Scientist: A tyrosine on a strand sits in the middle of this site. The target is a DUF2188 domain-containing protein from Hyphomicrobiales: MPTAAAPTTRPHFKIGRDREGHWIAVETHGRGGGYFRSRDDALHYARAEAGAGAVSFSNRPLALRLS

The starting binder is a nanobody: EVQLVESGGGLVQPGGSLRLSCAASGRTLSSFFTAWYRQAPGKGRELVAGIISPGRTKYADSVKGRFTISRDNAKNTLYLQMNSLRPEDTAVYYCVASRNFIYFGGKLRVEPYAYWGQGTLVTVSS

Modelled complex:
């Protein structure tokens, strides 16, 4: 619980695979994400970054863009 | 802890080719997400190519179709084959080993404490 003004939207991370089978965490508003060696690594990252926000799993392919 | 040493840089004419090597010691590269970054004079570091475990690859749009990243696990060495070189490819090229890549704002960033080599200079000039 912050003592200063909180962000206007809470982070929401989705965890799943891309079309090539890589483990991904991605924030729904574009504020973060990454590639991970395992599902557990992706989940650990997402929980740490989300704080009080949400983490969910996706059965649909997810994507990250490099550029 | 892993130590990374790049080699293979040099002066080459536009349209030429170079192969960069990155010899690793201390730990096996297969336990890391491995990548090549580059830094042109006066610019920030940018991802060129990465191997996303297990052995899957991603490339910056500017190098797709021209550059190929590969890894020889028996030699513990990461490679970058650079073909059809252009003057804008001029940069210091760095070998990087990281446990994860964190993506934000369209850019992939290495995690804190990623391991970096010293770099090898590539100059593409007529």
């Amino acid at each position: 619980m912050p003592t200063a003004a909180a962000p206007t939207t809470r982070p929401h991370f989705k965890i799943g695979r891309d079309r090539e089978g890589h483990w991904i965490a991605v924030e729904t508003h574009g504020r973060g994400g990454g590639y991970f060696r395992s599902r557990d690594d992706a989940l650990h990252y997402a929980r740490a970054e989300a704080g009080a926000g949400a983490v969910s799993f996706s059965n649909r392919p997810l994507a990250l863009r490099l550029s | 802890e892993v130590q990374l040493v790049e080699s293979g840089g040099g002066l080459v004419q536009p349209g030429g080719s170079l192969r960069l090597s990155c010899a690793a010691s201390g730990r096996t590269l297969s336990s890391f997400f491995t990548a090549w970054y580059r830094q042109a004079p006066g610019k920030g570091r940018e991802l060129v190519a990465g191997i996303i475990s297990p052995g899957r690859t991603k490339y910056a749009d500017s190098v797709k179709g021209r550059f190929t990243i590969s890894r020889d696990n028996a030699k513990n060495t990461l490679y970058l084959q650079m073909n059809s070189l252009r003057p804008e490819d001029t940069a210091v090229y760095y070998c990087v080993a990281s446990r994860n890549f964190i993506y934000f704002g369209g850019k992939l960033r290495v995690e804190p404490y990623a391991y970096w080599g010293q770099g090898t200079l590539v100059t593409v000039s007529s």

How do they meet?

Colleague: Numbering each chain sequentially, without an antibody scheme, that tyrosine is target Tyr35. The binder's CDR3 loop pairs backbone to backbone with it and with target Gly33, while CDR2 rests against target Tyr35 and Leu66. All structures and binding effects here are a prediction model's plausible guesses, not measurements.

Scientist: Take G55S and R56N in CDR2, with Y103F in CDR3. Binder Gly55 has no steady contact and Arg56 grazes target Glu20, while binder Tyr103 hydrogen-bonds to the target backbone at Gly33 and Arg65 and lies against target Leu64 and Leu66. Is this variant worse at binding than the start?

Colleague: No, it's predicted to be far better, and all three replacements carry forward. Binder Ser55 gains a backbone hydrogen bond to target Arg65, and binder Asn56 bonds to target Tyr35 and the Leu66 backbone. Binder Phe103 still meets target Gly33 and Leu66. The new bonds probably anchor CDR2, though no replacement is tested alone.

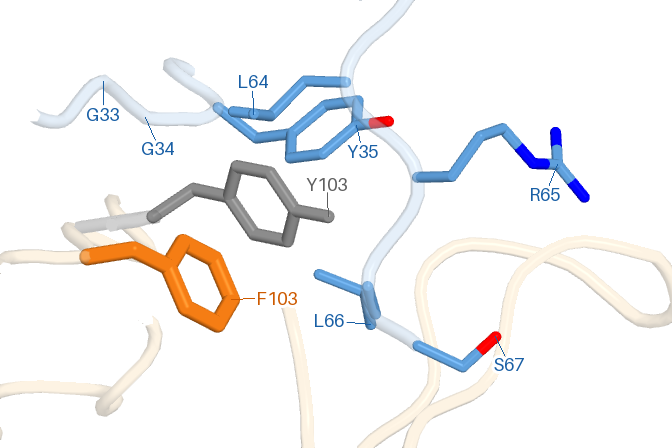
Y103F near target Gly33, Tyr35, Leu64, Arg65 and Leu66, with the old side chain gray, the new one orange and target residues blue. These views use one predicted model apiece and draw its polar contacts as dashes; some don't hold up in repeat predictions, and the text doesn't count them.

Scientist: Binder Ser55 bonds to target Arg65, binder Arg99 touches target Arg37 and forms a salt bridge with its Asp41, and binder Arg109 grazes target Glu49. In what direction, if any, would S55I, R99N and R109Y move binding?

Colleague: Sharply downward in the prediction, so they are dropped. Binder Ile55 trades its bond for contact with target Glu20, binder Asn99 loses the salt bridge and a backbone bond, and Tyr109 makes no steady contact. The lost polar links may be responsible.

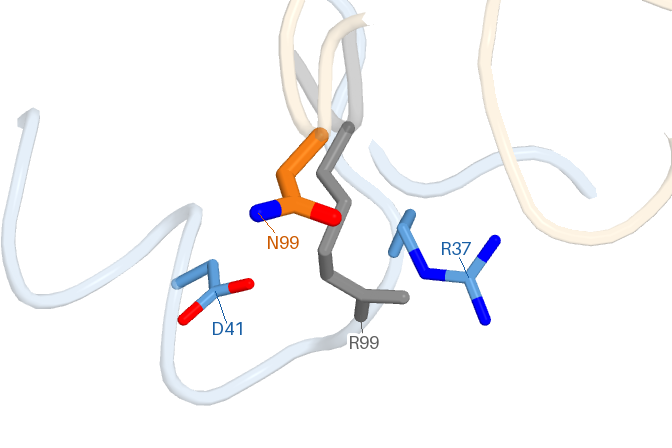
R99N beside target Arg37 and Asp41.

Scientist: Binder Ser30, in CDR1, bonds to target Arg37, while binder Lys58 and Asn100 rest on target Leu66 and Phe36 respectively. What do S30P, K58H and N100Y do to affinity?

Colleague: They raise predicted affinity, giving the best design so far. Binder Tyr100 stays on target Phe36, while binder Pro30 and His58 have no steady contacts. Ring against ring may pack well, but the contacts don't clearly explain the gain.

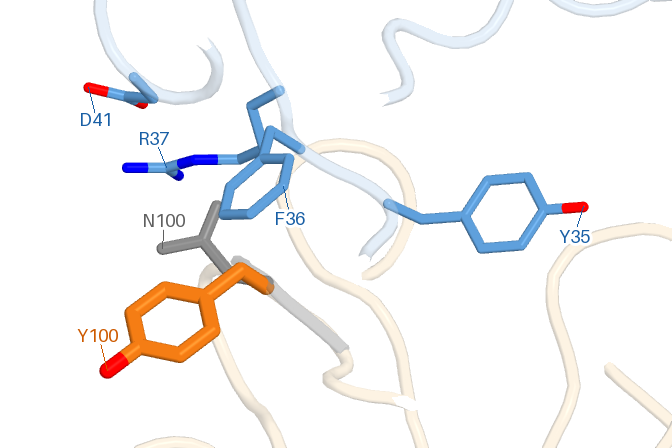
N100Y among target Tyr35, Phe36, Arg37 and Asp41.

Scientist: Binder Ile52 touches target His22 and Tyr35, binder Tyr100 meets target Phe36, and binder Gly106 brushes target Leu66. Is the I52L, Y100W and G106E variant worse than the best design so far?

Colleague: Yes, it's predicted to be much worse and is set aside. Binder Leu52 meets target Tyr35 and Leu66, binder Trp100 spreads across target Tyr35 to Arg37, and binder Glu106 has no steady partner. The pose shifts and CDR1 loses contacts, perhaps because the new shapes fit the old arrangement poorly.

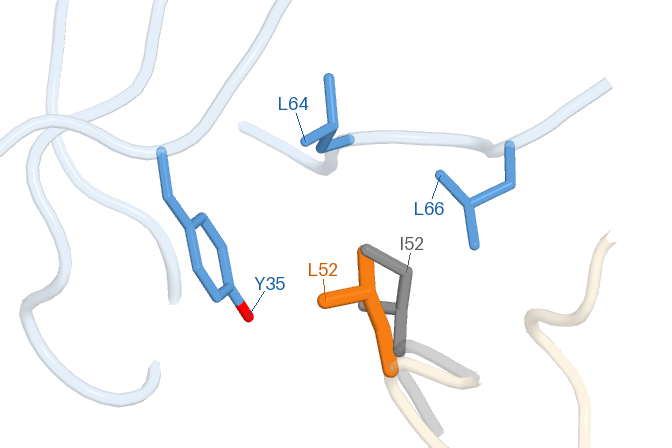
I52L near target Tyr35, Leu64 and Leu66, with the old binder laid onto the new pose.

Scientist: Binder Arg27 lies near the like-charged target Arg37, binder Phe33 covers target Tyr35 and Phe36, and binder Phe101 pairs with the target backbone at Tyr35. Which way would R27W, F33I and F101M move binding?

Colleague: Far downward, as modelled, so none is kept. Binder Met101 preserves the pairing, but Trp27 has no steady contact and Ile33 no longer reaches target Phe36. Thinner coverage of the target's aromatic pair may contribute.

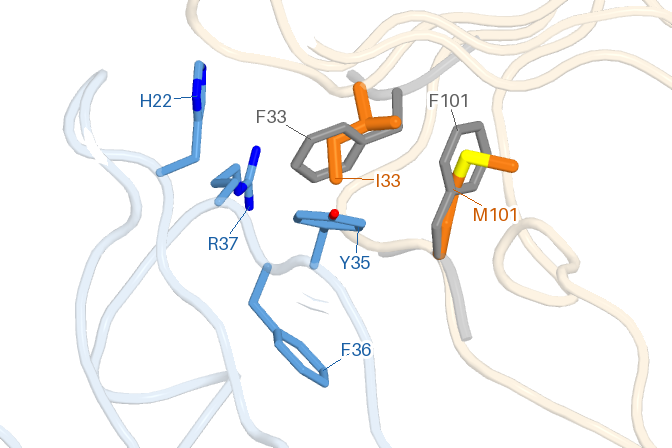
F33I and F101M with target His22, Tyr35, Phe36 and Arg37.

Scientist: Binder Phe32, in CDR1, only skims target Arg37. What does F32Y do to affinity?

Colleague: It raises computed affinity and is carried forward. Binder Tyr32 still only skims that arginine. Elsewhere, CDR2 gives up contacts with target Glu20 and His22 and gains hydrogen bonds along target Leu64 to Leu66. The benefit looks indirect, since the added hydroxyl has no evident partner.

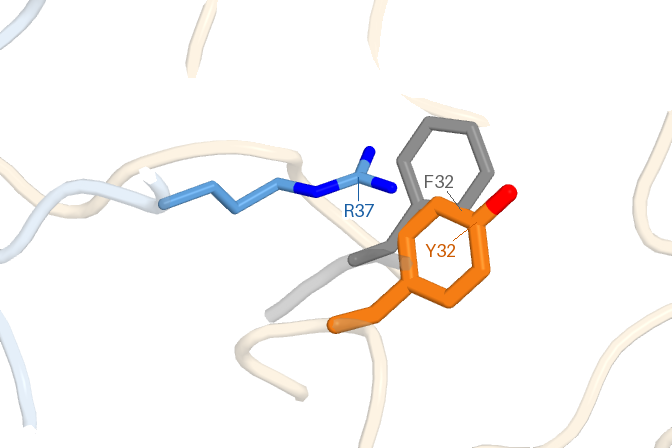
F32Y beside target Arg37.

Scientist: Binder Asn56 bonds to target Tyr35, Leu64 and Leu66, binder Phe101 pairs with that tyrosine, and binder Ile102 lies on target Phe36 and Tyr45. Is the N56W, F101L and I102F variant worse at binding?

Colleague: Yes, far worse by prediction, and it is discarded. No reliable pose emerges, so its contacts are unknown. Tryptophan probably cannot reproduce the compact hydrogen-bonding network of asparagine, though the other replacements could matter too.

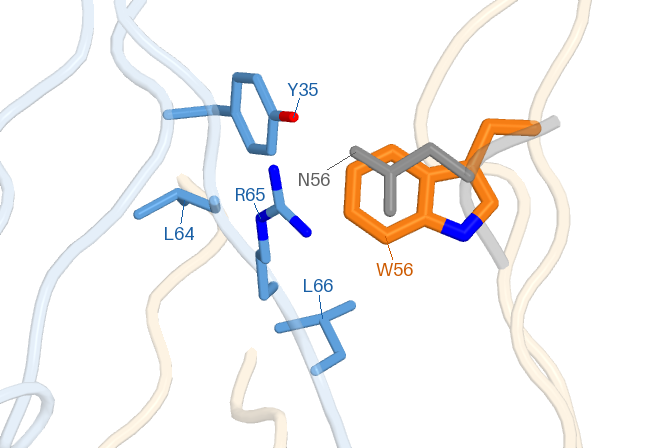
N56W with target Tyr35, Leu64, Arg65 and Leu66.

Scientist: Binder Arg99 lies against target Arg37, positive beside positive. In what direction, if any, would R99E move binding?

Colleague: Steeply downward in the model, so arginine stays. Binder Glu99 does form a salt bridge with target Arg37, but binder Phe104 comes off target Arg31 and Gly32. An attractive local charge pair may come at the cost of packing farther along CDR3.

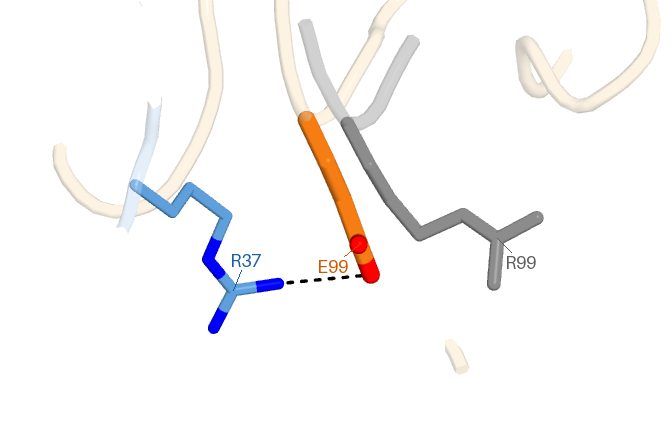
R99E beside target Arg37.

Scientist: Binder Gly105, in CDR3, pairs backbone to backbone with target Arg31. What does G105Q do to affinity?

Colleague: It reduces predicted affinity, and glycine is retained. Binder Gln105 merely brushes target Arg31, and CDR2 loses several contacts along target Leu64 to Leu66. Glycine likely permits a backbone shape or close approach that a side chain hinders.

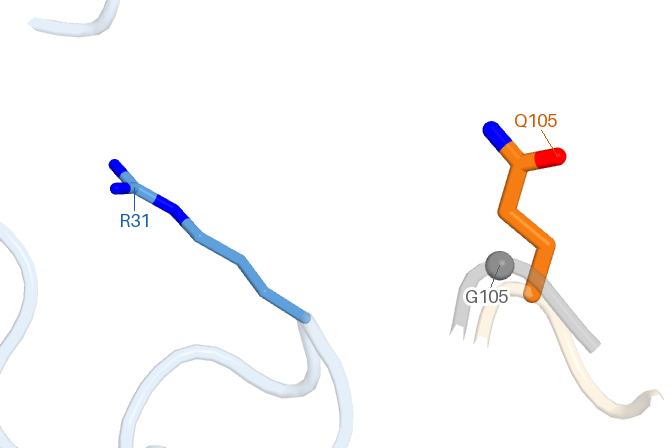
G105Q beside target Arg31.

Scientist: Consider N56R, Y100G and F103Y. Binder Asn56 bonds to target Tyr35, Leu64 and Leu66, binder Tyr100 meets target Phe36, and binder Phe103 touches both leucines and pairs with target Gly33. Is this variant worse?

Colleague: Yes, its expected binding is much worse, so it is dropped. Binder Arg56 holds target Tyr35 but loses the bonds to the leucine backbones, binder Gly100 makes only glancing contact, and Tyr103 keeps its pairing but leaves target Leu64. Weaker anchoring and the missing ring plausibly both count.

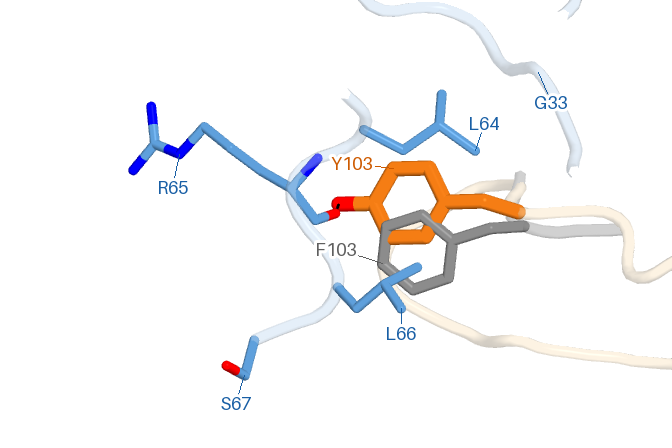
F103Y near target Gly33, Leu64, Arg65 and Leu66.

Scientist: Binder Tyr32 hardly reaches target Arg37. Which way, if any, would Y32E move binding?

Colleague: Predicted binding stays about where it is, and tyrosine remains. Binder Glu32 has no steady contact, while binder Glu111 gains a salt bridge with target Arg37 and CDR2 loses some contacts. The changes may offset each other, and a ring seems dispensable at this peripheral position.

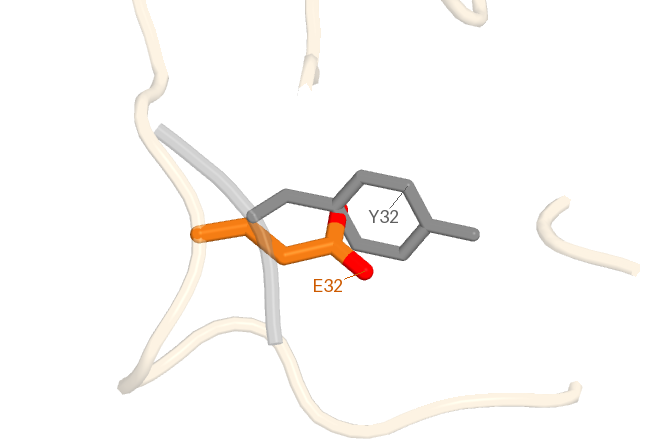
Y32E with the old binder laid onto the new pose and no target residue close enough to draw.

Scientist: Binder Arg99 still leans on target Arg37. What does R99S do to affinity?

Colleague: It leaves modelled affinity about the same and isn't adopted. Binder Ser99 only grazes target Tyr35 to Arg37, while binder Tyr32 settles against that arginine. Neither length nor positive charge appears essential here, so glutamate's penalty probably reflects more than losing arginine.

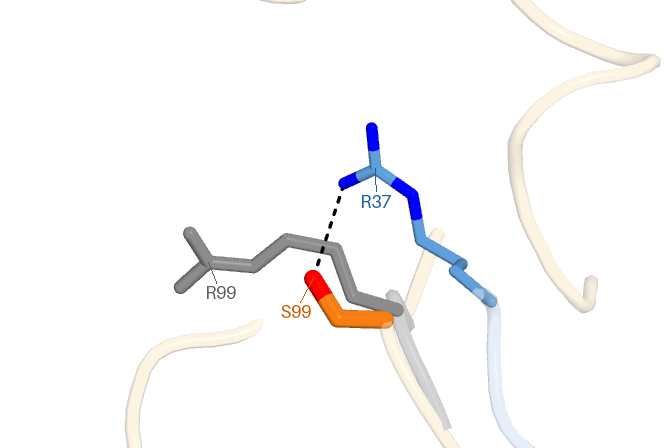
R99S beside target Arg37.

Scientist: Binder Ser55, Arg99 and Tyr100 contact target Arg65, Arg37 and Phe36 respectively. Is the S55L, R99V and Y100F variant worse than the best design so far?

Colleague: Yes, it's computed to be far worse and is not kept. The binder cannot be placed with confidence, so contacts offer no explanation. Each replacement removes a polar group, but their effects can't be separated.

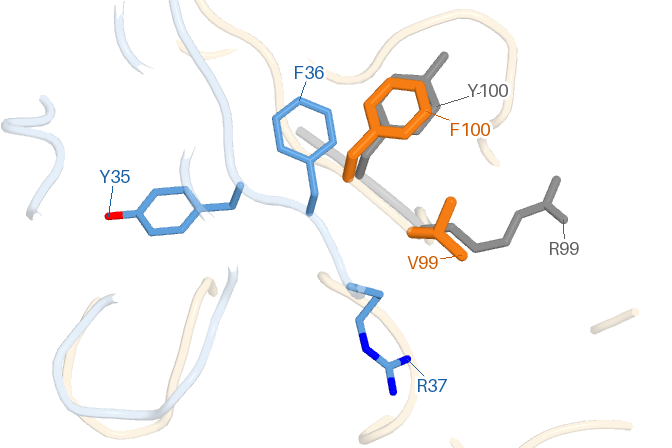
R99V and Y100F with target Tyr35, Phe36 and Arg37.

Scientist: In CDR3, binder Arg99, Phe101 and Leu108 meet target Arg37, Tyr35 and Leu66 respectively. In what direction would R99K, F101Q and L108I move binding?

Colleague: Far downward by prediction, so these are dropped too. Again the pose is uncertain. Losing the ring at binder position 101 might unsettle the paired loop, but that is conjecture.

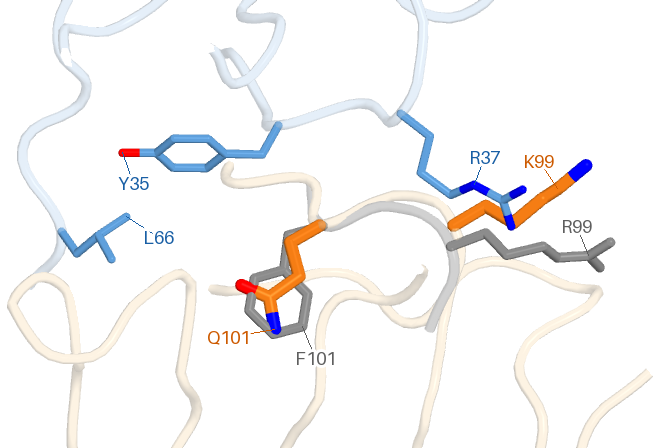
F101Q and R99K with target Tyr35, Arg37 and Leu66.

Scientist: Binder Ser31 and Ser55 make backbone bonds to target Arg37 and Arg65 respectively, and binder Phe103 meets target Gly33, Leu64 and Leu66. What do S31Q, S55D and F103L do to affinity?

Colleague: They leave expected affinity roughly unchanged, and the best design so far stands. Binder Gln31 loses its contact, Asp55 keeps its bond, and Leu103 still meets target Gly33 and Leu66. Preserved backbone bonds and a hydrophobic side chain at binder position 103 may be enough.

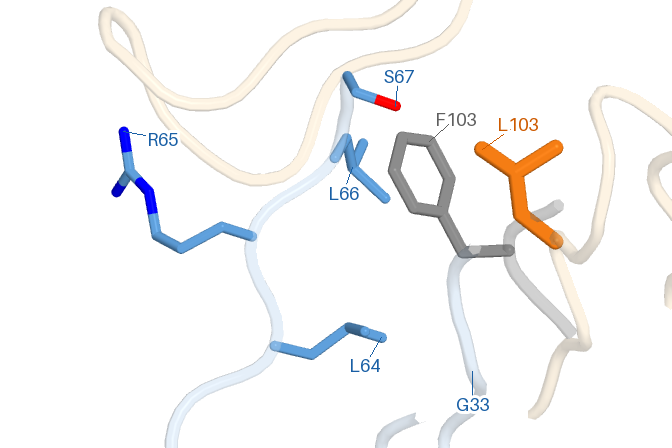
F103L near target Gly33, Leu64, Arg65 and Leu66.

Scientist: Binder His58 touches target Leu66 and bonds to its backbone, binder Tyr100 meets target Phe36, and binder Phe104 covers target Arg31 and Gly32. Is the H58I, Y100L and F104V variant worse?

Colleague: Yes, much worse in the prediction, and it is set aside. Binder Ile58 and Leu100 keep their packing partners, but the histidine's bond is gone, other CDR2 contacts rearrange, and binder Val104 scarcely reaches target Arg31. Valine may be too short to cover that stretch, though it isn't tested alone.

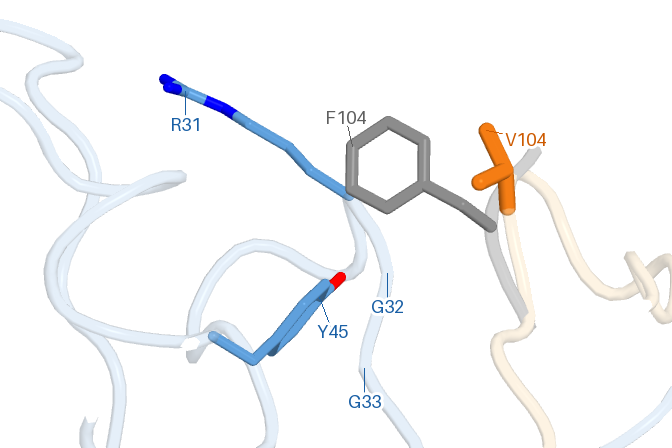
F104V with target Arg31, Gly32, Gly33 and Tyr45.

Scientist: Which design comes out best overall?

Colleague: The one carrying S30P, F32Y, G55S, R56N, K58H, N100Y and Y103F. It has a confidently modelled interface and is predicted to bind far better than the start: EVQLVESGGGLVQPGGSLRLSCAASGRTLPSYFTAWYRQAPGKGRELVAGIISPSNTHYADSVKGRFTISRDNAKNTLYLQMNSLRPEDTAVYYCVASRYFIFFGGKLRVEPYAYWGQGTLVTVSS

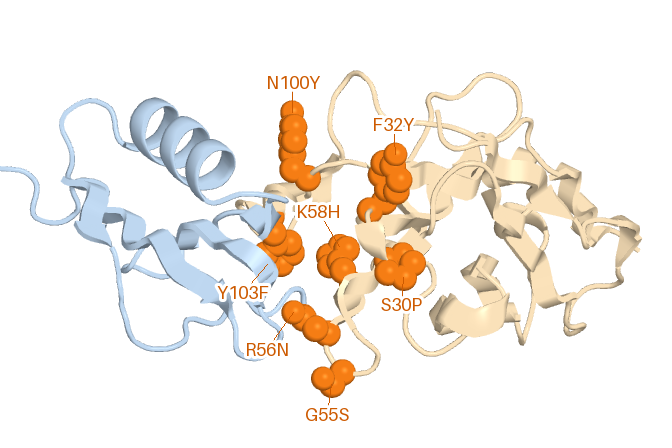
The final complex, with the target pale blue, the binder pale orange and side chains that differ from the start as orange spheres.

Scientist: So what does this target want from a binder?

Colleague: The predictions favor a CDR3 that pairs with the target backbone at Arg31, Gly33 and Tyr35, with glycine at binder position 105. They favor rings at binder positions 33 and 100 against target Phe36, a ring at 104 over target Arg31 and Gly32, and phenylalanine or leucine at binder position 103 against target Leu66. In CDR2, they favor small polar residues, Ser55 or Asp55 with Asn56, bonding along target Leu64 to Leu66. Most of these preferences are inferred from grouped replacements.

Binder position 32 tolerates glutamate in place of tyrosine, and 99 tolerates serine. The predictions argue against bulky hydrophobic residues at binder positions 55 and 56, stripping rings from the interface wholesale, and glutamate at 99, even though it pairs with target Arg37.